# Substitutions in a nanobody directed at RaiA

The target was the bacterial ribosome-associated translation inhibitor RaiA.

Target sequence: MNITLSYKDVEHREPVEREIARHKTKLSRLLKRYAPDLVQVHGAFEKHPRRAQYEFSLNLSLPTGTLHANAQGPDLRTSVKEAFAELVRQLHKHQGKLRREHEWKRKRSRRAAGD

Starting nanobody, numbered sequentially along the chain: EVQLVESGGGLVQTGDSLRLSCAASGSDLSDYGGAWFRQAPGKQRELVARVTIDDITNYADFAKVRFTISRDTAKQTVYLQMSSLRPEDTAVYYCAVADVYATYWGQGTQVTVSS

The two are predicted to dock like this:
Amino acid sequence: MNITLSYKDVEHREPVEREIARHKTKLSRLLKRYAPDLVQVHGAFEKHPRRAQYEFSLNLSLPTGTLHANAQGPDLRTSVKEAFAELVRQLHKHQGKLRREHEWKRKRSRRAAGD
Amino acid sequence: EVQLVESGGGLVQTGDSLRLSCAASGSDLSDYGGAWFRQAPGKQRELVARVTIDDITNYADFAKVRFTISRDTAKQTVYLQMSSLRPEDTAVYYCAVADVYATYWGQGTQVTVSS
């Protein structure tokens, strides 16, 4: 799984990269059914000095769709953690929907063939 | 079940163009991302290009300028347009698509580029 990162108004990237690494393993496990090169992740980290906020967004590009998560928080760790948590929640929902649709298509095909 | 059949490979000369086709059956290609991989003798399989259901594309560095991936959901086909072919492009080219359960592979088509 390839993760690309962009930064705005951030001087020290190493703490951001370390925090992202803490969440990458879980995300990779959830995505292991895809060949690694079929998944693209882009993260964007921004510091908002006027609002005293850190913002992290994630775009996950899957063969089956695109997911976007965004979070803001008072520090780097909170914004990254919450963005990943939101992305994982969306991914579970996305995969669950696709599985249910696949099961419905199989049932309809078997009924049509049987009728 | 999804079945993939590649075609359009063959023996060509340096500088030639070639269009590979990957016909998908047993499923609706509009619900799947598509990709092309290649494998030269003695090397690992590598991504050439991928396209998502949202038409987001990514290319390997060697392919960015010379190759174009596309898909036609009405014809249930994924294409790879290859231009300015070189001997190092000689490989078996594989089509792949992915859903929520798995990545599916074609049998491969040989491309041989002579100097």

All structures and effects on binding were computed, and none has been tested by experiment.

## p.Arg50His and p.Val100Leu

In the starting design, which served as the first reference, CDR2 residue Arg50 lay against target Gln40 and hydrogen-bonded to Ser61. Val100 in CDR3 contacted target Gln95, Leu98 and Arg99, and its backbone bonded to Arg33. With histidine and leucine in their places, affinity was predicted to decrease.

His50 touched only target Leu38, Leu100 lost target Arg33 and Arg99, and binder Thr103 lost its bond to the backbone of target Ala35. The missing hydrogen bonds probably mattered, but the cost could not be divided between the substitutions.

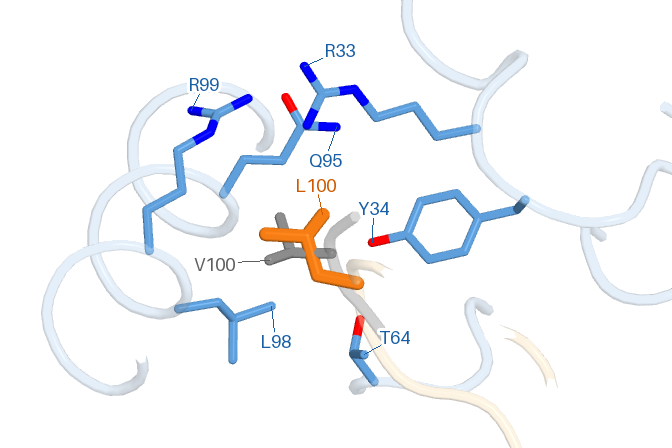
The p.Val100Leu site, with the old side chain in gray, the new one in orange and target residues, including Arg33, Gln95, Leu98 and Arg99, in blue. Dashes in these pictures mark polar contacts in a single prediction; the description keeps to bonds found in a majority of the models.

## p.Gly33Asp and p.Ala98Ile

Gly33 in CDR1 shared a backbone hydrogen bond with target Pro63, and Ala98 in CDR3 rested on target Tyr34 and Pro63. Judged against the reference, this mutant's predicted hold was far looser.

It could not be placed reliably on RaiA, so its contacts were unknown. Either larger side chain may have crowded the target's Pro63 loop.

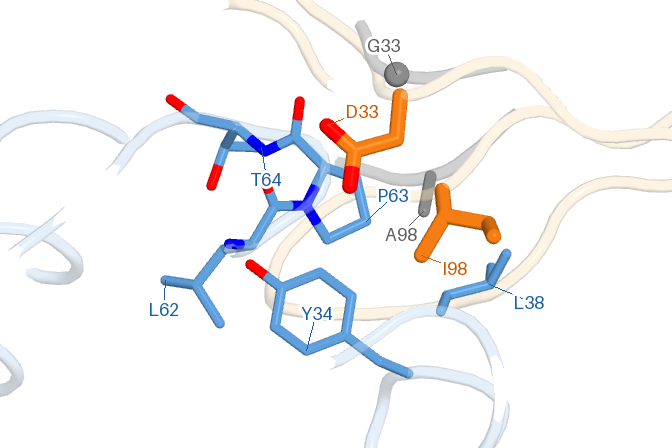
The p.Gly33Asp and p.Ala98Ile mutant laid onto the reference pose, with target Tyr34, Leu38 and Pro63.

## p.Val100Ile

This substitution added one carbon to binder Val100, which met target Arg33 and the helix bearing Gln95, Leu98 and Arg99. It was expected to leave the nanobody about as able to bind as before, and it was not retained.

Ile100 kept those contacts except Gln95, while binder Arg50 gained one with target Leu38. The site apparently accepted a slightly larger β-branched residue without benefit.

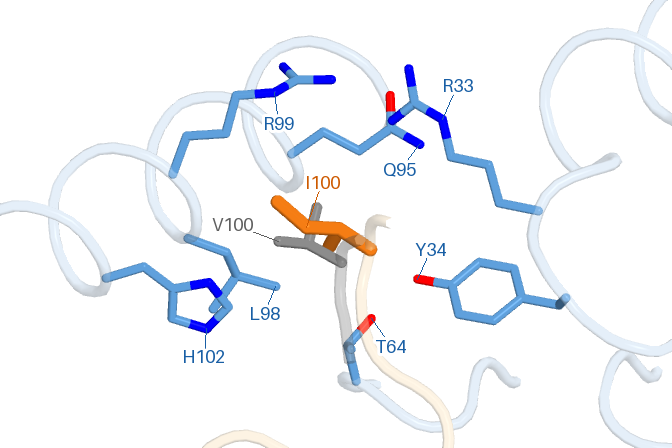
The p.Val100Ile site with target Arg33, Gln95, Leu98 and Arg99.

## p.Gly33Ala and p.Val100Ile

Here isoleucine at the helix-facing position 100 was combined with alanine at binder Gly33, the backbone partner of target Pro63. Affinity was predicted to fall sharply.

No dependable complex emerged. Because p.Val100Ile alone had been neutral, p.Gly33Ala was the likely cause. Even a methyl group may have been too large, or the loop may have needed a backbone conformation that favors glycine.

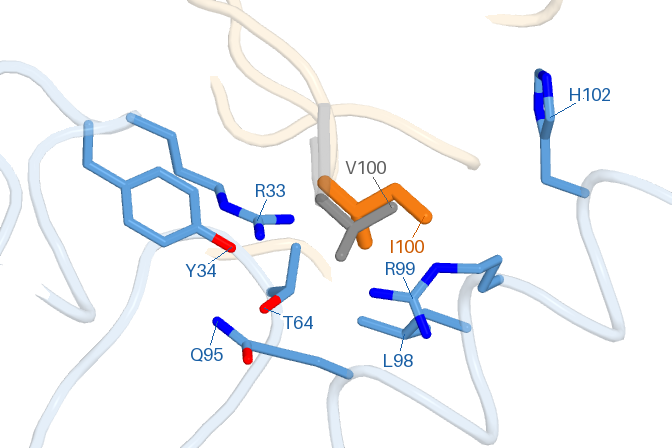
The p.Val100Ile site of the double mutant, with target Arg33, Leu98 and Arg99.

## p.Ile53Trp

Ile53 in CDR2 lay against target Thr64 and made a main-chain hydrogen bond with Pro63. With tryptophan there, the modeled hold was much looser than that of the reference.

The binding geometry was unresolved. The bulky indole probably could not fit beside the target loop while the two backbones stayed paired.

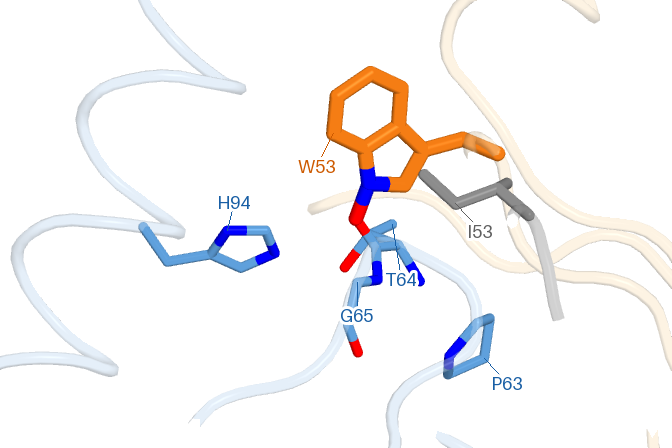
The p.Ile53Trp site with target Pro63, Thr64, Gly65 and His94.

## p.Asp99Asn

Asp99 in CDR3 only grazed target Tyr34 and Thr64. Its replacement by asparagine was expected to leave the nanobody better able to bind, and this mutant became the reference.

Asn99 made the same marginal contacts, so these did not explain the gain. One possibility is that a neutral amide cost less than a carboxylate to shield from water.

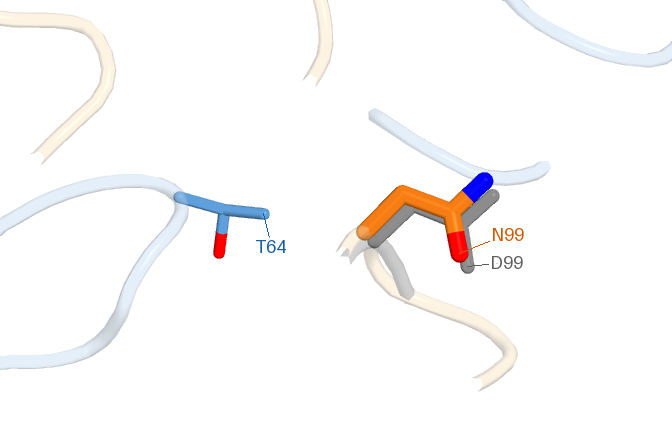
The p.Asp99Asn site with target Thr64.

## p.Arg50Pro and p.Ala102Phe

In the new reference, binder Arg50 contacted target Leu38 and bonded to Ser61, while Ala102 in CDR3 brushed target Arg33. With proline and phenylalanine at these positions, affinity was predicted to drop steeply.

The mutant had no well-defined position on the target. Proline removed the arginine's hydrogen-bonding group and may have distorted the strand, although a contribution from Phe102 could not be excluded.

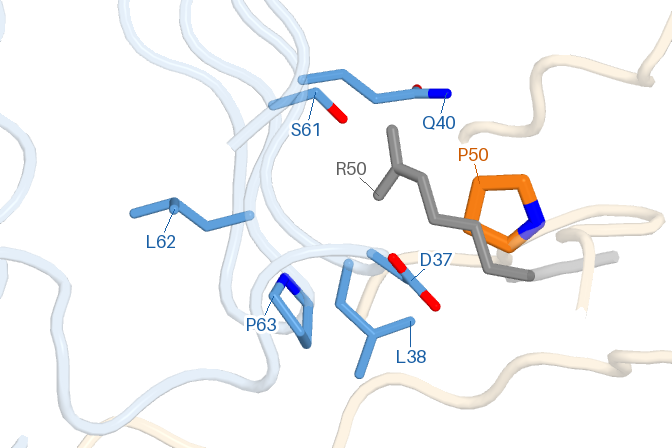
The p.Arg50Pro site with target Leu38, Gln40 and Ser61.

## p.Val100Pro

Binder Val100 sat against target Gln95, Leu98 and Arg99. Relative to the reference, the proline mutant's computed hold was looser.

Pro100 retained only Leu98. Binder Asp31 gained packing with target Lys105, and binder Arg50 a bond to the backbone of target Leu62, but these evidently did not compensate. The proline ring probably covered the helix less well or reshaped CDR3.

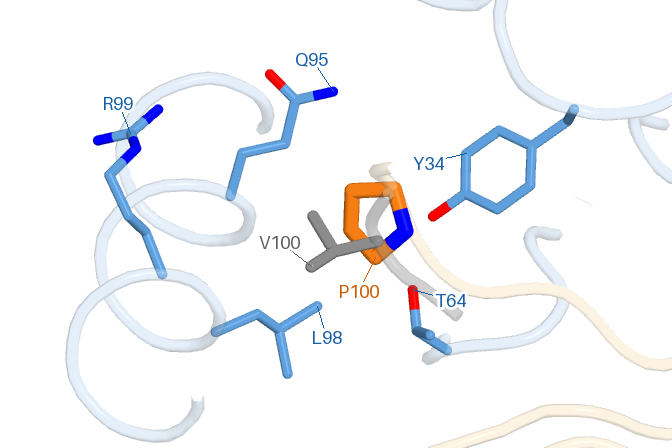
The p.Val100Pro site with target Gln95, Leu98 and Arg99.

## p.Arg50Gly

This substitution removed the side chain of binder Arg50, which reached target Leu38 and Ser61. The nanobody was predicted to be far less able to bind.

No trustworthy arrangement of the complex was found. As a single substitution, it pointed to Arg50 as an anchor, probably through both packing and hydrogen bonding, though glycine may also have loosened the strand.

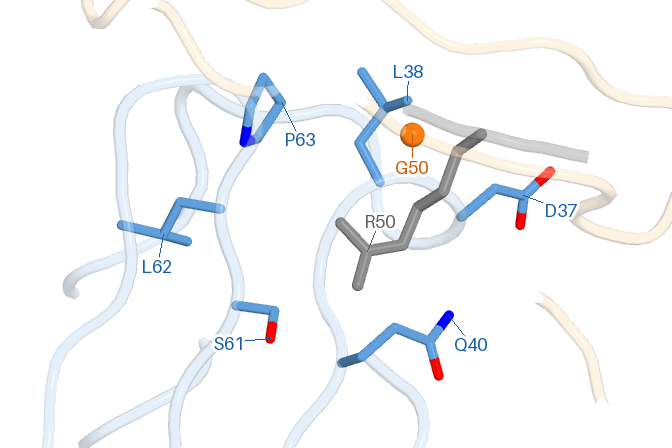
The p.Arg50Gly site with target Leu38, Gln40, Ser61 and Leu62.

## p.Tyr101Pro and p.Ala102Pro

Tyr101 in CDR3 leaned on target Arg99 and His102, and binder Ala102 lay at the edge of target Arg33. With proline at both positions, predicted affinity stayed about level, and the reference was unchanged.

Pro101 turned to target Arg33 and Tyr34, while Pro102 had no lasting contact. Binder Asn99 gained packing with target Thr64, and binder Arg50 a bond to the backbone of target Ser61. However, binder Phe37 lost target Asp37 and Leu38, and binder Val100 lost target Gln95. The gains and losses appeared to cancel.

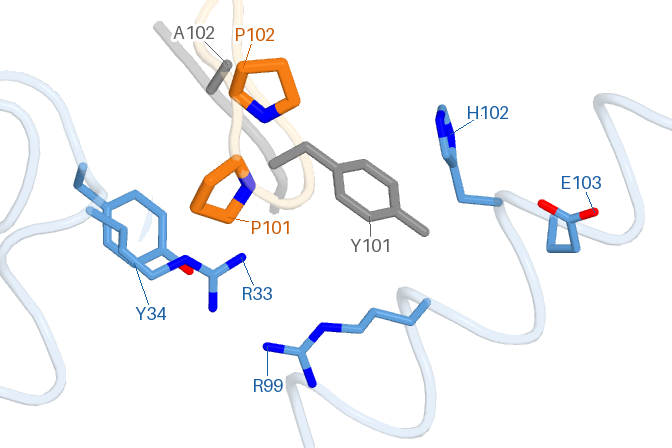
The p.Tyr101Pro and p.Ala102Pro sites with target Arg33, Tyr34, Arg99 and His102.

## p.Gly33Phe and p.Thr52Ile

Both binder residues faced target Pro63, which Gly33 now touched only lightly and Thr52 in CDR2 more fully. The mutant's modeled hold was far looser than that of the reference.

Its contacts could not be assigned reliably. An aromatic ring at position 33 plausibly obstructed the target loop, in line with the earlier Gly33 mutants, but the effect of p.Thr52Ile was not isolated.

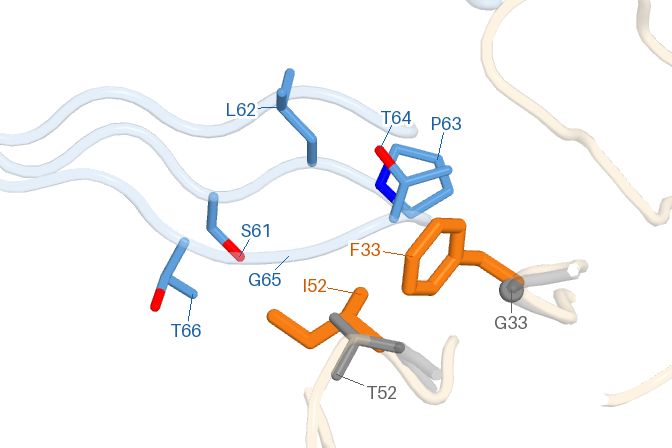
The p.Gly33Phe and p.Thr52Ile mutant laid onto the reference pose, with target Ser61 through Thr66.

## p.Ile53Val and p.Asn58Phe

Binder Ile53 engaged target Pro63 and Thr64, while Asn58, also in CDR2, lay against target Gln40 and hydrogen-bonded to it. Valine and phenylalanine together were expected to leave the nanobody better able to bind, and both joined p.Asp99Asn in the reference.

Val53 preserved the backbone bond and the packing. Phe58 only skimmed target Gln40, but binder Arg50 gained a bond to the backbone of target Ser61. CDR2 may have settled more favorably, although neither substitution could be credited alone.

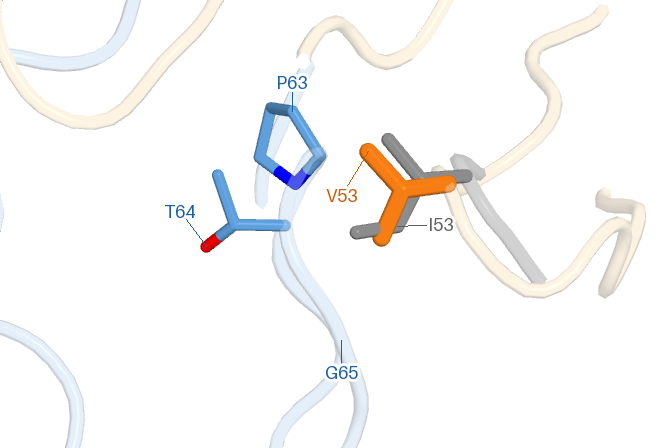
The p.Ile53Val site with target Pro63, Thr64 and Gly65.

## p.Arg50His

Binder Arg50 now bonded to the backbones of target Leu38, Ser61 and Leu62 and to the side chains of Gln40 and Ser61, while resting against Leu38 and Ser61. With histidine in its place, affinity was predicted to decrease.

His50 contacted target Leu38 and Pro63 but made none of those bonds, although binder Thr103 gained one to the backbone of target Ala35. Histidine probably lacked the reach and the donor groups to sustain the network, while still filling some space that glycine had left empty.

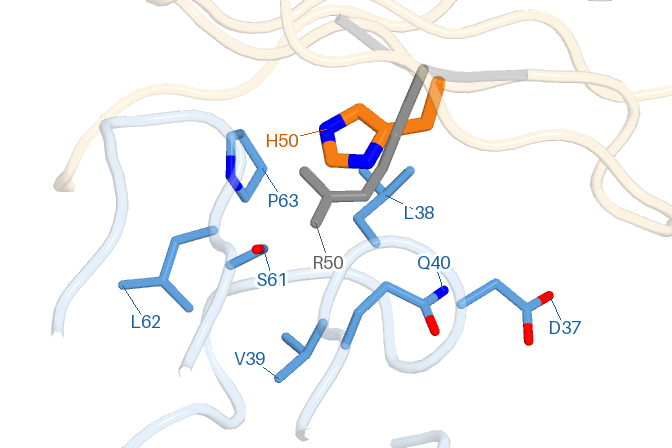
The p.Arg50His site with target Leu38, Gln40, Ser61, Leu62 and Pro63.

## p.Gly33Val

Valine replaced binder Gly33, which made only slight contact with target Pro63. Against the reference, the predicted hold was much looser.

No credible binding mode was obtained. This mutant isolated position 33 and suggested that glycine was valuable for the room or backbone freedom it provided, despite touching so little.

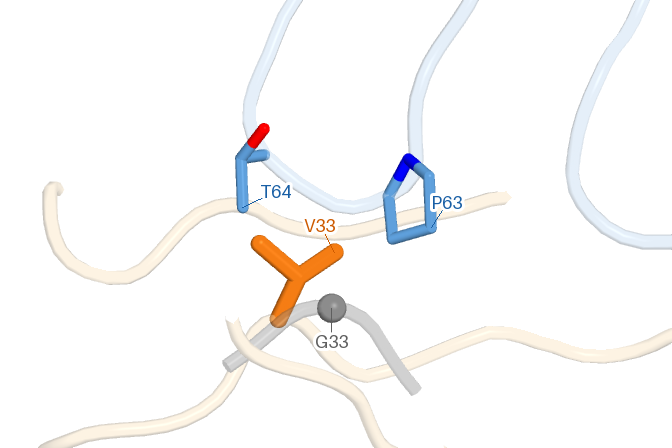
The p.Gly33Val site with target Pro63 and Thr64.

## p.Tyr32Val

Tyr32 in CDR1 had no persistent contact with RaiA. Valine there was expected to leave the nanobody less able to bind.

Val32 grazed target Pro63 and Thr64. Binder Val100 gained a hydrogen bond to target Arg33, and binder Thr103 gained bonds to target Arg33 and Ala35, so the contacts did not explain the loss. The tyrosine may have supported the nanobody's own loops.

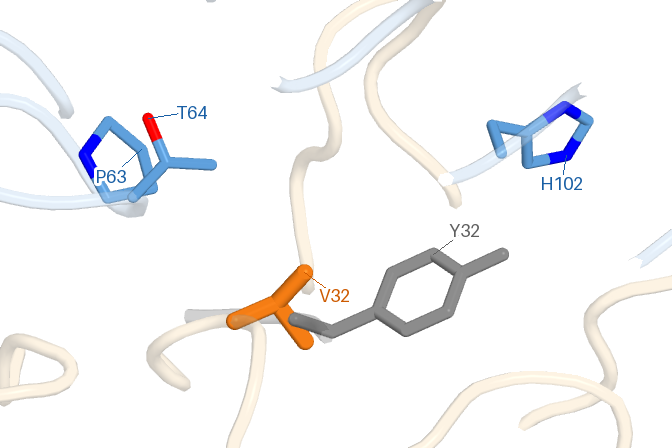
The p.Tyr32Val site with target Pro63, Thr64 and His102.

## p.Ala102Gly

Binder Ala102 did not consistently touch the target in this reference. On removal of its methyl group, affinity was predicted to increase, and the substitution was retained.

Gly102 lightly touched target Arg33 and Tyr34. The backbone of binder Val100 regained its bond to target Arg33, and binder Thr103 bonded to that residue's backbone. Glycine may have let CDR3 sit more comfortably, but the same bonds had appeared with p.Tyr32Val and so did not guarantee a gain.

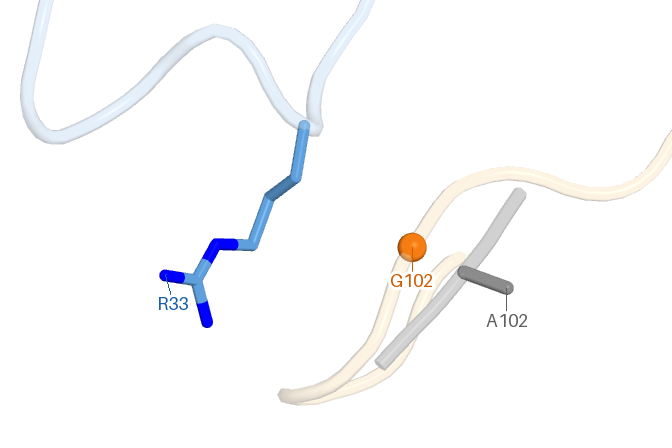
The p.Ala102Gly site with target Arg33.

## The combination of p.Ile53Val, p.Asn58Phe, p.Asp99Asn and p.Ala102Gly

The best design carried these four substitutions. It was predicted to bind far better than the starting nanobody, and its interface was modeled with confidence.

Final sequence: EVQLVESGGGLVQTGDSLRLSCAASGSDLSDYGGAWFRQAPGKQRELVARVTVDDITFYADFAKVRFTISRDTAKQTVYLQMSSLRPEDTAVYYCAVANVYGTYWGQGTQVTVSS

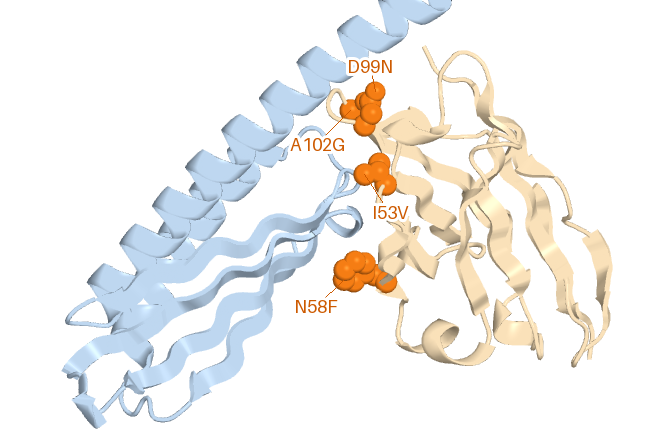
The whole final complex, with RaiA in pale blue, the nanobody in pale orange and the side chains that differ from the start as orange spheres.

The predictions favored a binder with arginine at position 50, long enough to hydrogen-bond across target Leu38, Gln40, Ser61 and Leu62. Around target Pro63 they favored compact binder residues: glycine at 33, alanine retained at 98, and valine at 53. That valine was favored together with binder Phe58, which lay on target Ser61 in the final model. Framework Phe37 and Leu47 covered the target's Asp37–Leu38 patch and binder Asp31 formed a salt bridge with target Lys105, though none of these was varied.

In CDR3, the models preferred neutral asparagine at 99, whose backbone bonded to target Tyr34 in the final complex, a β-branched hydrophobic residue at 100 against the target helix, and glycine at 102. Binder Thr103 bonded to target Arg33, while binder Tyr101 met the helix but appeared replaceable.

The predictions disfavored every side chain tried at binder position 33, shorter residues at 50, tryptophan at 53, proline at 100 and valine in place of Tyr32.